The surface of flavodoxin, a small bacterial electron carrier, poses a mixed chemical problem. The site considered here consists mostly of loops, in which exposed aromatic rings lie among aspartates and glutamates. A binder has to cover the rings without stripping water from acids and backbone groups that it cannot then pair. All structures and binding outcomes below were computed, and none was measured.

Target sequence: MESIGIFYGSNIGNTEDVATKVKNVLKAEIFNISDVKKEQMSNYDFLIFASSTWGTGELSDDWEEHLQKLDELDLNHKYVGFIGLGDQYSYGDTFCDALSIIYNRIKDKGIKLIGQWPTEGYDHEESESILDGKFLGLVIDEDNQDELTDERINKWVLQVRDELKSH

Starting design, a 67-residue minibinder: MSELELIRKLARKRKVSKGGLSRRERFELQDQFVKEYKEEKGNKKGKITKSMLLQFMEAVEEVAREQ

Structure prediction before any mutation:
């Protein structure tokens, strides 16, 4: 079975909480990006990058400080997924944009993107994290739609398990 | 009150350190603006645009230059 690592960056706890829920269902290992070395990250077959979006579509502090770890990481043939946290009403035209920043840093490194997620059910204005009509990954809005979080996590986990089997 | 007038009103309430704004301070000011703007307008129409955030930050900088 694929080894799974979740690497999150946060200013404040909601990203860690959501990433932990995903970790428990997926039986993954979880790290703050600030606490992990690139050599540890390369041990995983499936890497999940989790971030909230800040300011005018910007990375969390942890990701901003540590994004360069990905530059030297060998991601060839690795599966990559994303988890985004955002507030679709208060920051609706930069909704989950942080994921695109991470994706664009690594998209040419031979990754196999899995876990793209439908935009149906969200009331955002714009997002740079939409690729070919879908979000780059799981999108969670704890500020406006927290009652949907568990359902979204469980559906996404089933989806990525299926995508891993299909290759 | 117009959207721009409210943005400027909320900007004048801000305290800014002499050395300018760190990244984290900017995020905190933007979150305060979002909260207060939505309180003044009511939550039903509480969408905030990137343009409004930029206008708020520009107004904060103008107030800081006056201090």
């Amino acid at each position: 079975m694929e080894s799974i690592g979740i690497f999150y960056g946060s200013n404040i706890g909601n990203t860690e909480d959501v990433a932990t829920k995903v970790k428990n269902v997926l039986k993954a290992e979880i790290f703050n990006i600030s606490d992990v070395k690139k050599e540890q990250m390369s041990n995983y077959d499936f890497l999940i990058f989790a971030s909230s979006t800040w300011g005018t579509g910007e990375l969390s502090d942890d990701w901003e400080e540590h994004l360069q770890k990905l530059d030297e990481l060998d991601l060839n043939h690795k599966y990559v997924g994303f988890i985004g946290l955002g507030d679709q009403y208060s920051y609706g035209d930069t909704f989950c944009d942080a994921l695109s920043i991470i994706y664009n840093r690594i998209k040419d490194k031979g990754i196999k993107l899995i876990g793209q997620w439908p935009t149906e059910g969200y009331d955002h204005e714009e997002s740079e994290s939409i690729l070919d009509g879908k979000f780059l990954g799981l999108v969670i809005d704890e500020d406006n739609q927290d009652e949907l979080t568990d359902e979204r996590i469980n559906k996404w986990v089933l989806q990525v398990r299926d995508e891993l089997k299909s290759h | 009150m117009s959207e721009l007038e409210l943005i400027r009103k909320l900007a004048r309430k801000r305290k800014v350190s002499k050395g300018g704004l760190s990244r984290r301070e900017r995020f905190e000011l933007q979150d305060q603006f979002v909260k207060e703007y939505k309180e003044e307008k009511g939550n039903k129409k509480g969408k905030i645009t990137k343009s409004m955030l930029l206008q708020f930050m520009e107004a904060v900088e103008e107030v800081a230059r006056e201090q």

Each step made one swap in the parent, the best binder so far, and was judged against it.

## Step 1: R26L

With R26L, computed binding went down. In the binder's second helix, R26 had formed a salt bridge with the target's E58. Leucine cannot pair with a carboxylate, which may explain the loss, although the variant could not be placed reliably on the target. The starting design remained the parent.

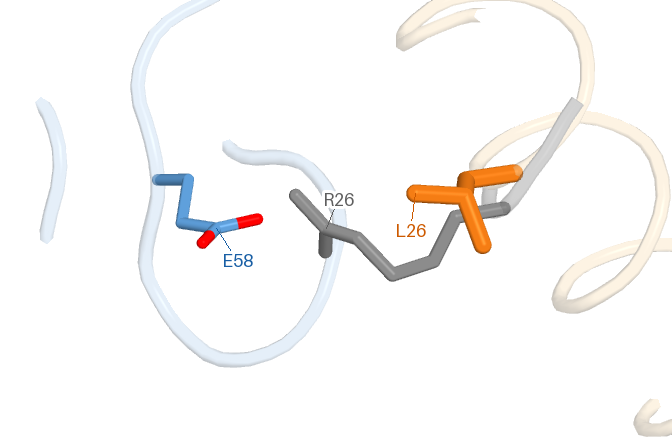
R26L near the target's E58, with the old side chain gray, the new one orange and target residues blue. These views use one predicted model apiece and draw its polar contacts as dashes; only those that persist from model to model count as bonds in the text.

## Step 2: K50R

K50R was predicted to impair binding and was dropped. K50, in the third helix, lay against the target's T56 and T94 while its backbone hydrogen-bonded to D93. The arginine variant's position was uncertain. Since the charge was preserved, the broader guanidinium tip may have fitted poorly beside the threonines.

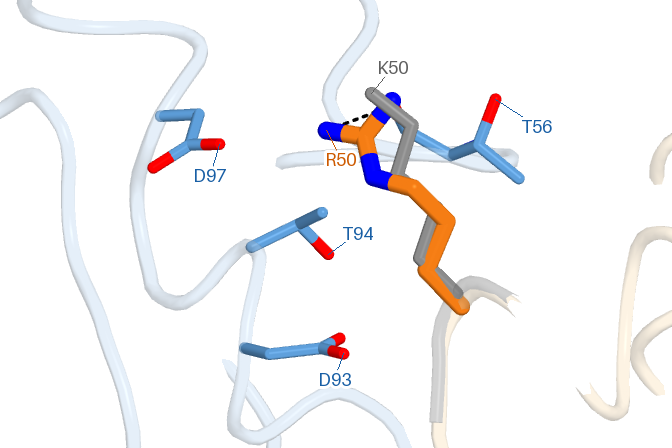
K50R with the target's T56, D93, T94 and D97.

## Step 3: K50Y

K50Y ranked far lower than the parent, which kept its lysine. Tyrosine replaced the flexible, charged chain beside the target's T56 and T94 with a rigid, neutral ring, and no dependable complex emerged. Together with the arginine result, this suggested that the position suits a slender side chain.

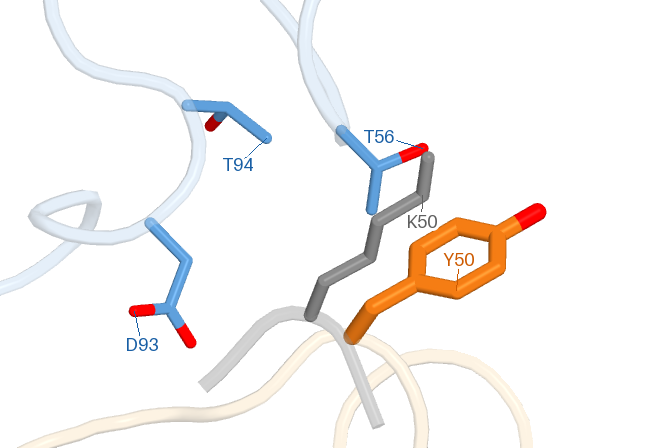
K50Y with the target's T56, D93 and T94.

## Step 4: F27N

Computed binding fell sharply with F27N, and the swap was discarded. From the second helix, F27 rested against the target's W54, G55 and E58. Small, polar asparagine probably could not replace that broad nonpolar cover, though its own contacts could not be established.

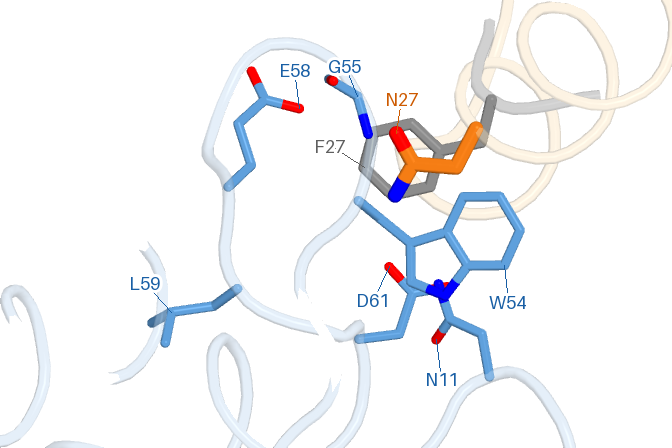
F27N near the target's W54, G55 and E58.

## Step 5: V34A

V34A was predicted to improve binding and became the parent. Valine in the second helix had touched the target's Y91, whereas alanine touched S90. Elsewhere, the binder's I48 gained a backbone-to-backbone hydrogen bond with the target's G92. Trimming the branched side chain may have let the binder settle more comfortably against this loop. Alanine also favors helices more than valine does.

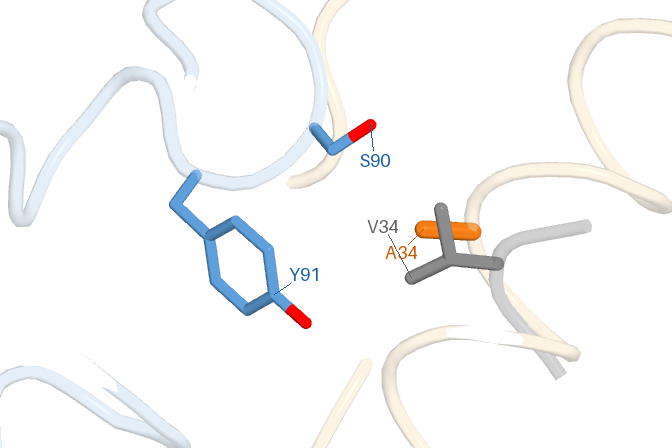
V34A with the target's S90 and Y91.

## Step 6: R26Y

R26Y sent computed binding far down and was not kept. Tyrosine can donate a hydrogen bond, but it lacks the charge with which arginine met the target's E58. The variant's placement was unreliable, yet the losses with both leucine and tyrosine were consistent with a need for that salt bridge.

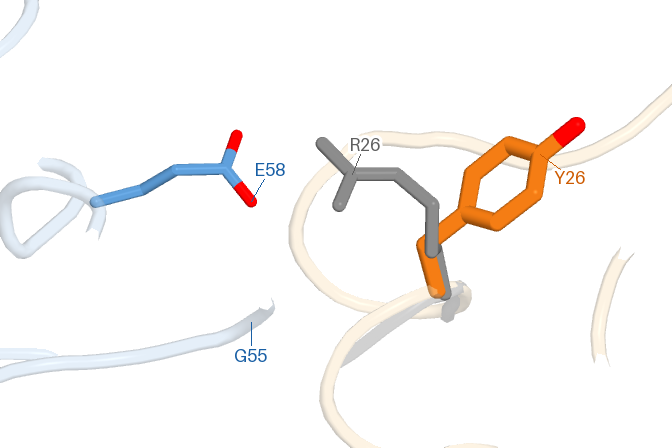
R26Y, laid onto the earlier design's pose, with the target's G55 and E58.

## Step 7: I48M

The I48M variant ranked much lower, so isoleucine stayed. In the loop between the binder's second and third helices, I48 touched the target's S90 and made backbone hydrogen bonds with Y89 and G92. Methionine retained the S90 and Y89 contacts but lost the bond to G92. Isoleucine branches close to the backbone and may have held the loop in shape better than flexible methionine.

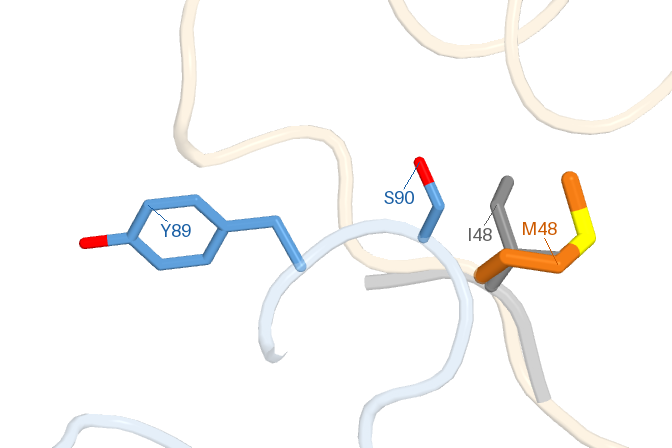
I48M with the target's Y89 and S90.

## Step 8: K47Y

K47Y was predicted to impair binding severely and was set aside. In the same binder loop, K47 lay along the target's Y89, D123 and E125, formed salt bridges with the acids and hydrogen-bonded to the D123 backbone. The tyrosine variant had no trustworthy pose. Its long ring may have been unable to fit here while keeping that hydrogen bond.

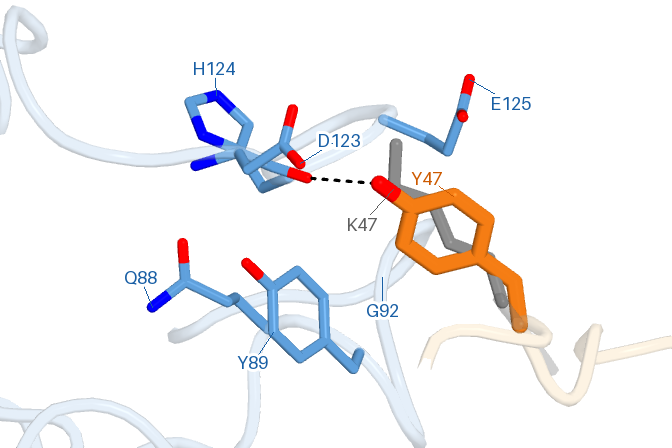
K47Y near the target's Y89, D123 and E125.

## Step 9: K47M

Computed binding also dropped steeply with K47M, leaving the parent unchanged. Methionine resembles the hydrocarbon stem of lysine but offers no side-chain donor to the target's D123 backbone. The complex was too uncertain to inspect, but nonpolar contact alone appeared insufficient.

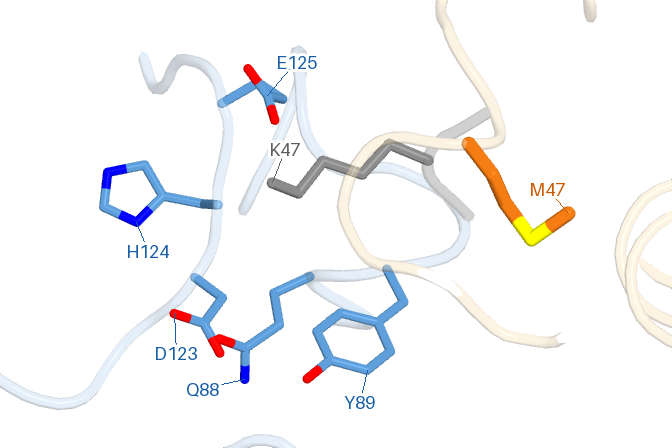
K47M near the target's Y89, D123 and E125.

## Step 10: K47N

K47N ranked far below the parent and was likewise dropped. Asparagine can donate hydrogen bonds, but it may have been too short to lie along the target's Y89 and reach D123 as lysine had. Again, no reliable placement was available to check this reading.

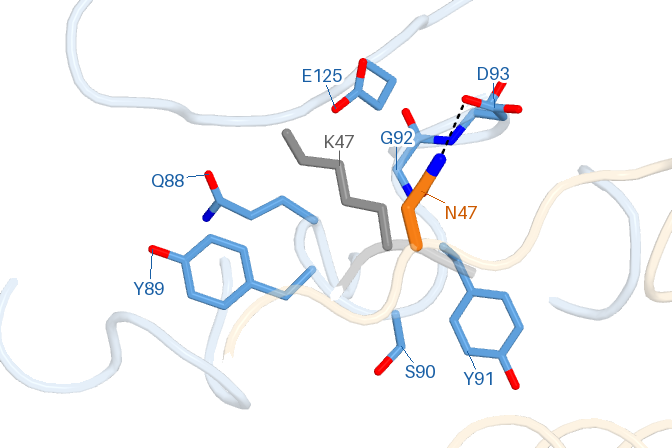
K47N near the target's Y89, D93 and E125.

## Step 11: K47H

With K47H, computed binding went up, and the swap was carried forward alongside V34A. Histidine kept contact with the target's Y89 and E125 and the hydrogen bond to the D123 backbone, while giving up the salt bridges. The backbone of the binder's D31 also gained a hydrogen bond to the target's Y91.

Those salt bridges were therefore dispensable in the model. A compact ring with an NH donor plausibly supplied a combination of fit, reach and hydrogen bonding that tyrosine, methionine and asparagine each missed.

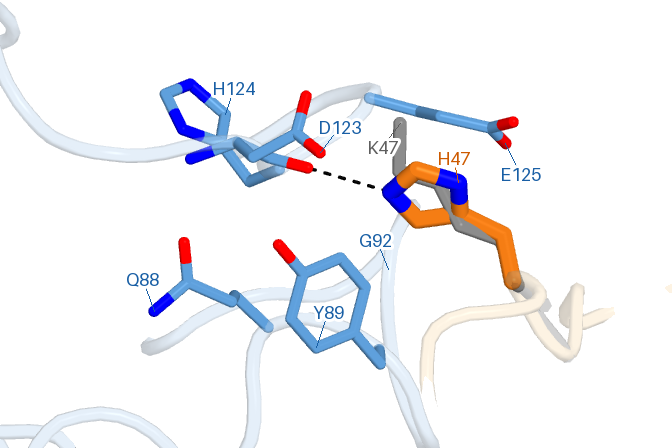
K47H with the target's Y89, D123 and E125.

## Step 12: L54E

L54E caused a large fall in computed binding and was discarded. Leucine in the third helix had rested on the target's T56, whereas glutamate made no lasting contact. The swap removed a nonpolar contact and brought negative charge toward an acidic surface, and either could have contributed.

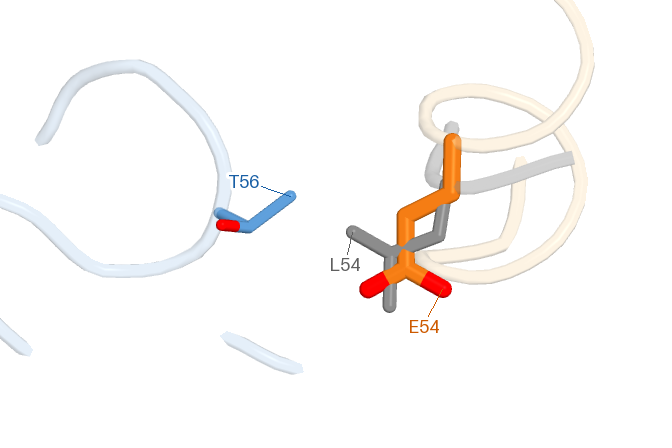
L54E with the target's T56.

## Step 13: L53R

L53R ranked higher and joined V34A and K47H in the parent. Leucine in the third helix had touched the target's T56 and Y91. Arginine gave up T56 but stayed against Y91, formed a salt bridge with D93, and hydrogen-bonded to T94 and the backbones of G55 and S90. Its long stem and charged tip apparently suited a spot where a ring adjoins polar groups that leucine could not satisfy.

Nearby, the binder's Q30 and D31 came against the target's G55 and W54, respectively, and the binder's K38 formed a salt bridge with the target's D87. The backbone bond from D31 to Y91 was lost.

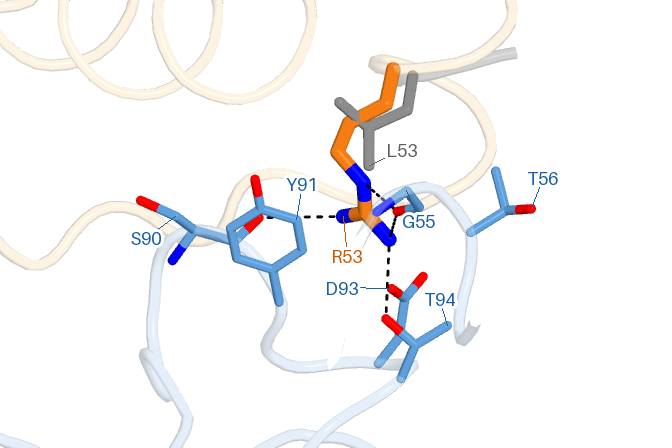
L53R with the target's G55, T56, S90, Y91, D93 and T94.

## Step 14: K44Y

K44Y was predicted to impair binding, and lysine was retained. This binder loop residue had only grazed the target's Y89 and N144, and tyrosine found no steady partner. The losses lay elsewhere: the binder's D31, A34 and K38 parted from the target's W54, S90 and D87, respectively. The local contacts did not explain this, although a change in loop shape or overall charge might.

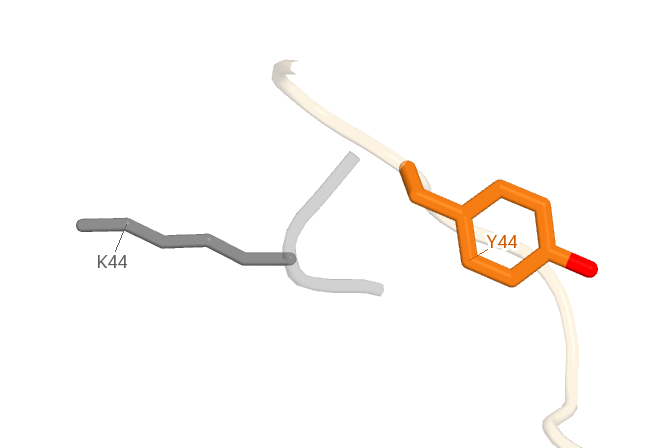
K44Y, with the old binder laid onto the new pose and no target residue close enough to be drawn.

## Step 15: F27W

Computed binding went down with F27W, so phenylalanine stayed. Tryptophan still touched the target's W54, reached S60 and D61 and hydrogen-bonded to E58, but it left G55. The binder's R23 gained a salt bridge to E58 as R26 lost its own, and D31 and K38 lost their contacts with the target's W54 and D87. The larger ring seemed to gain local contacts at the expense of the rest of the helix.

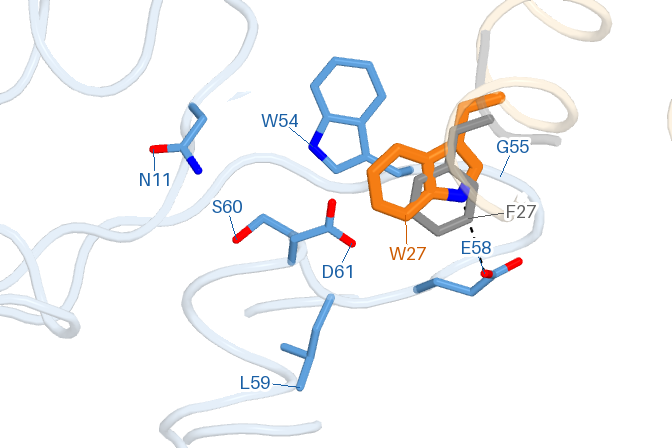
F27W with the target's W54, G55, E58, S60 and D61.

## Step 16: I48Y

I48Y ranked far lower and was not adopted. Tyrosine still touched the target's S90 but lost isoleucine's backbone hydrogen bond with Y89. The binder's K45 picked up the target's D123 and E125, while H47 lost its contact with Y89 and its bond to the D123 backbone, and A34 left S90. As with methionine, removing isoleucine probably disturbed the loop's shape, and a new salt bridge did not compensate.

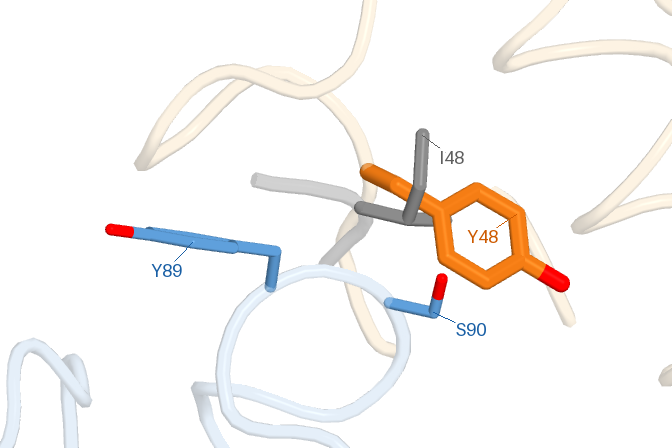
I48Y with the target's Y89 and S90.

## The resulting design

The best design was V34A+K47H+L53R. It ranked far higher than the start in computed binding, and its interface was predicted with confidence.

Final sequence: MSELELIRKLARKRKVSKGGLSRRERFELQDQFAKEYKEEKGNKKGHITKSMRLQFMEAVEEVAREQ

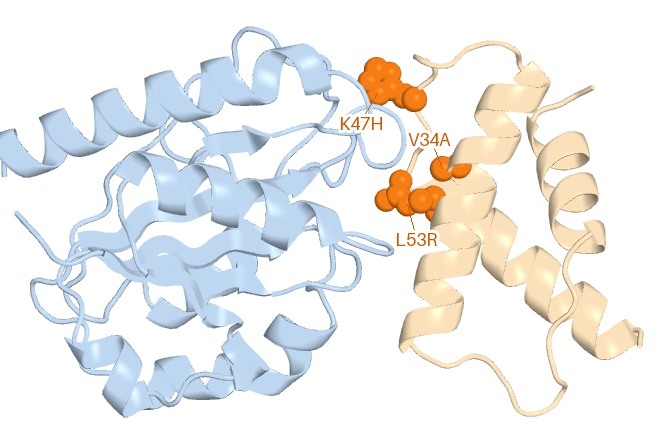
The final complex, with the target pale blue, the binder pale orange and the side chains changed from the start shown as orange spheres.

## What this target favors

Along the binder's second helix, the predictions favored arginine at 26 to meet the target's E58, a phenylalanine-sized ring at 27 against W54 and G55, and a small side chain at 34 beside S90. The binder's R23, R24 and K38 paired with further target acids, though they were never varied.

In the binder's loop, the predictions favored a compact ring with a hydrogen-bond donor at 47, and isoleucine at 48, whose backbone paired with the target's Y89. In the third helix, they favored slender lysine at 50, nonpolar leucine at 54 against the target's T56, and arginine at 53, where it could both lie against Y91 and bond with D93 and nearby backbone groups.

The computed outcomes argued against neutral replacements at binder position 26, an acid at 54, a smaller polar or a larger aromatic side chain at 27, and tyrosine at any position tried. Positive charge was not a general remedy for this acidic surface, since arginine helped at 53 but hurt at 50. The favored side chains matched the space and bonding partners at their own positions while leaving the rest of the interface in place.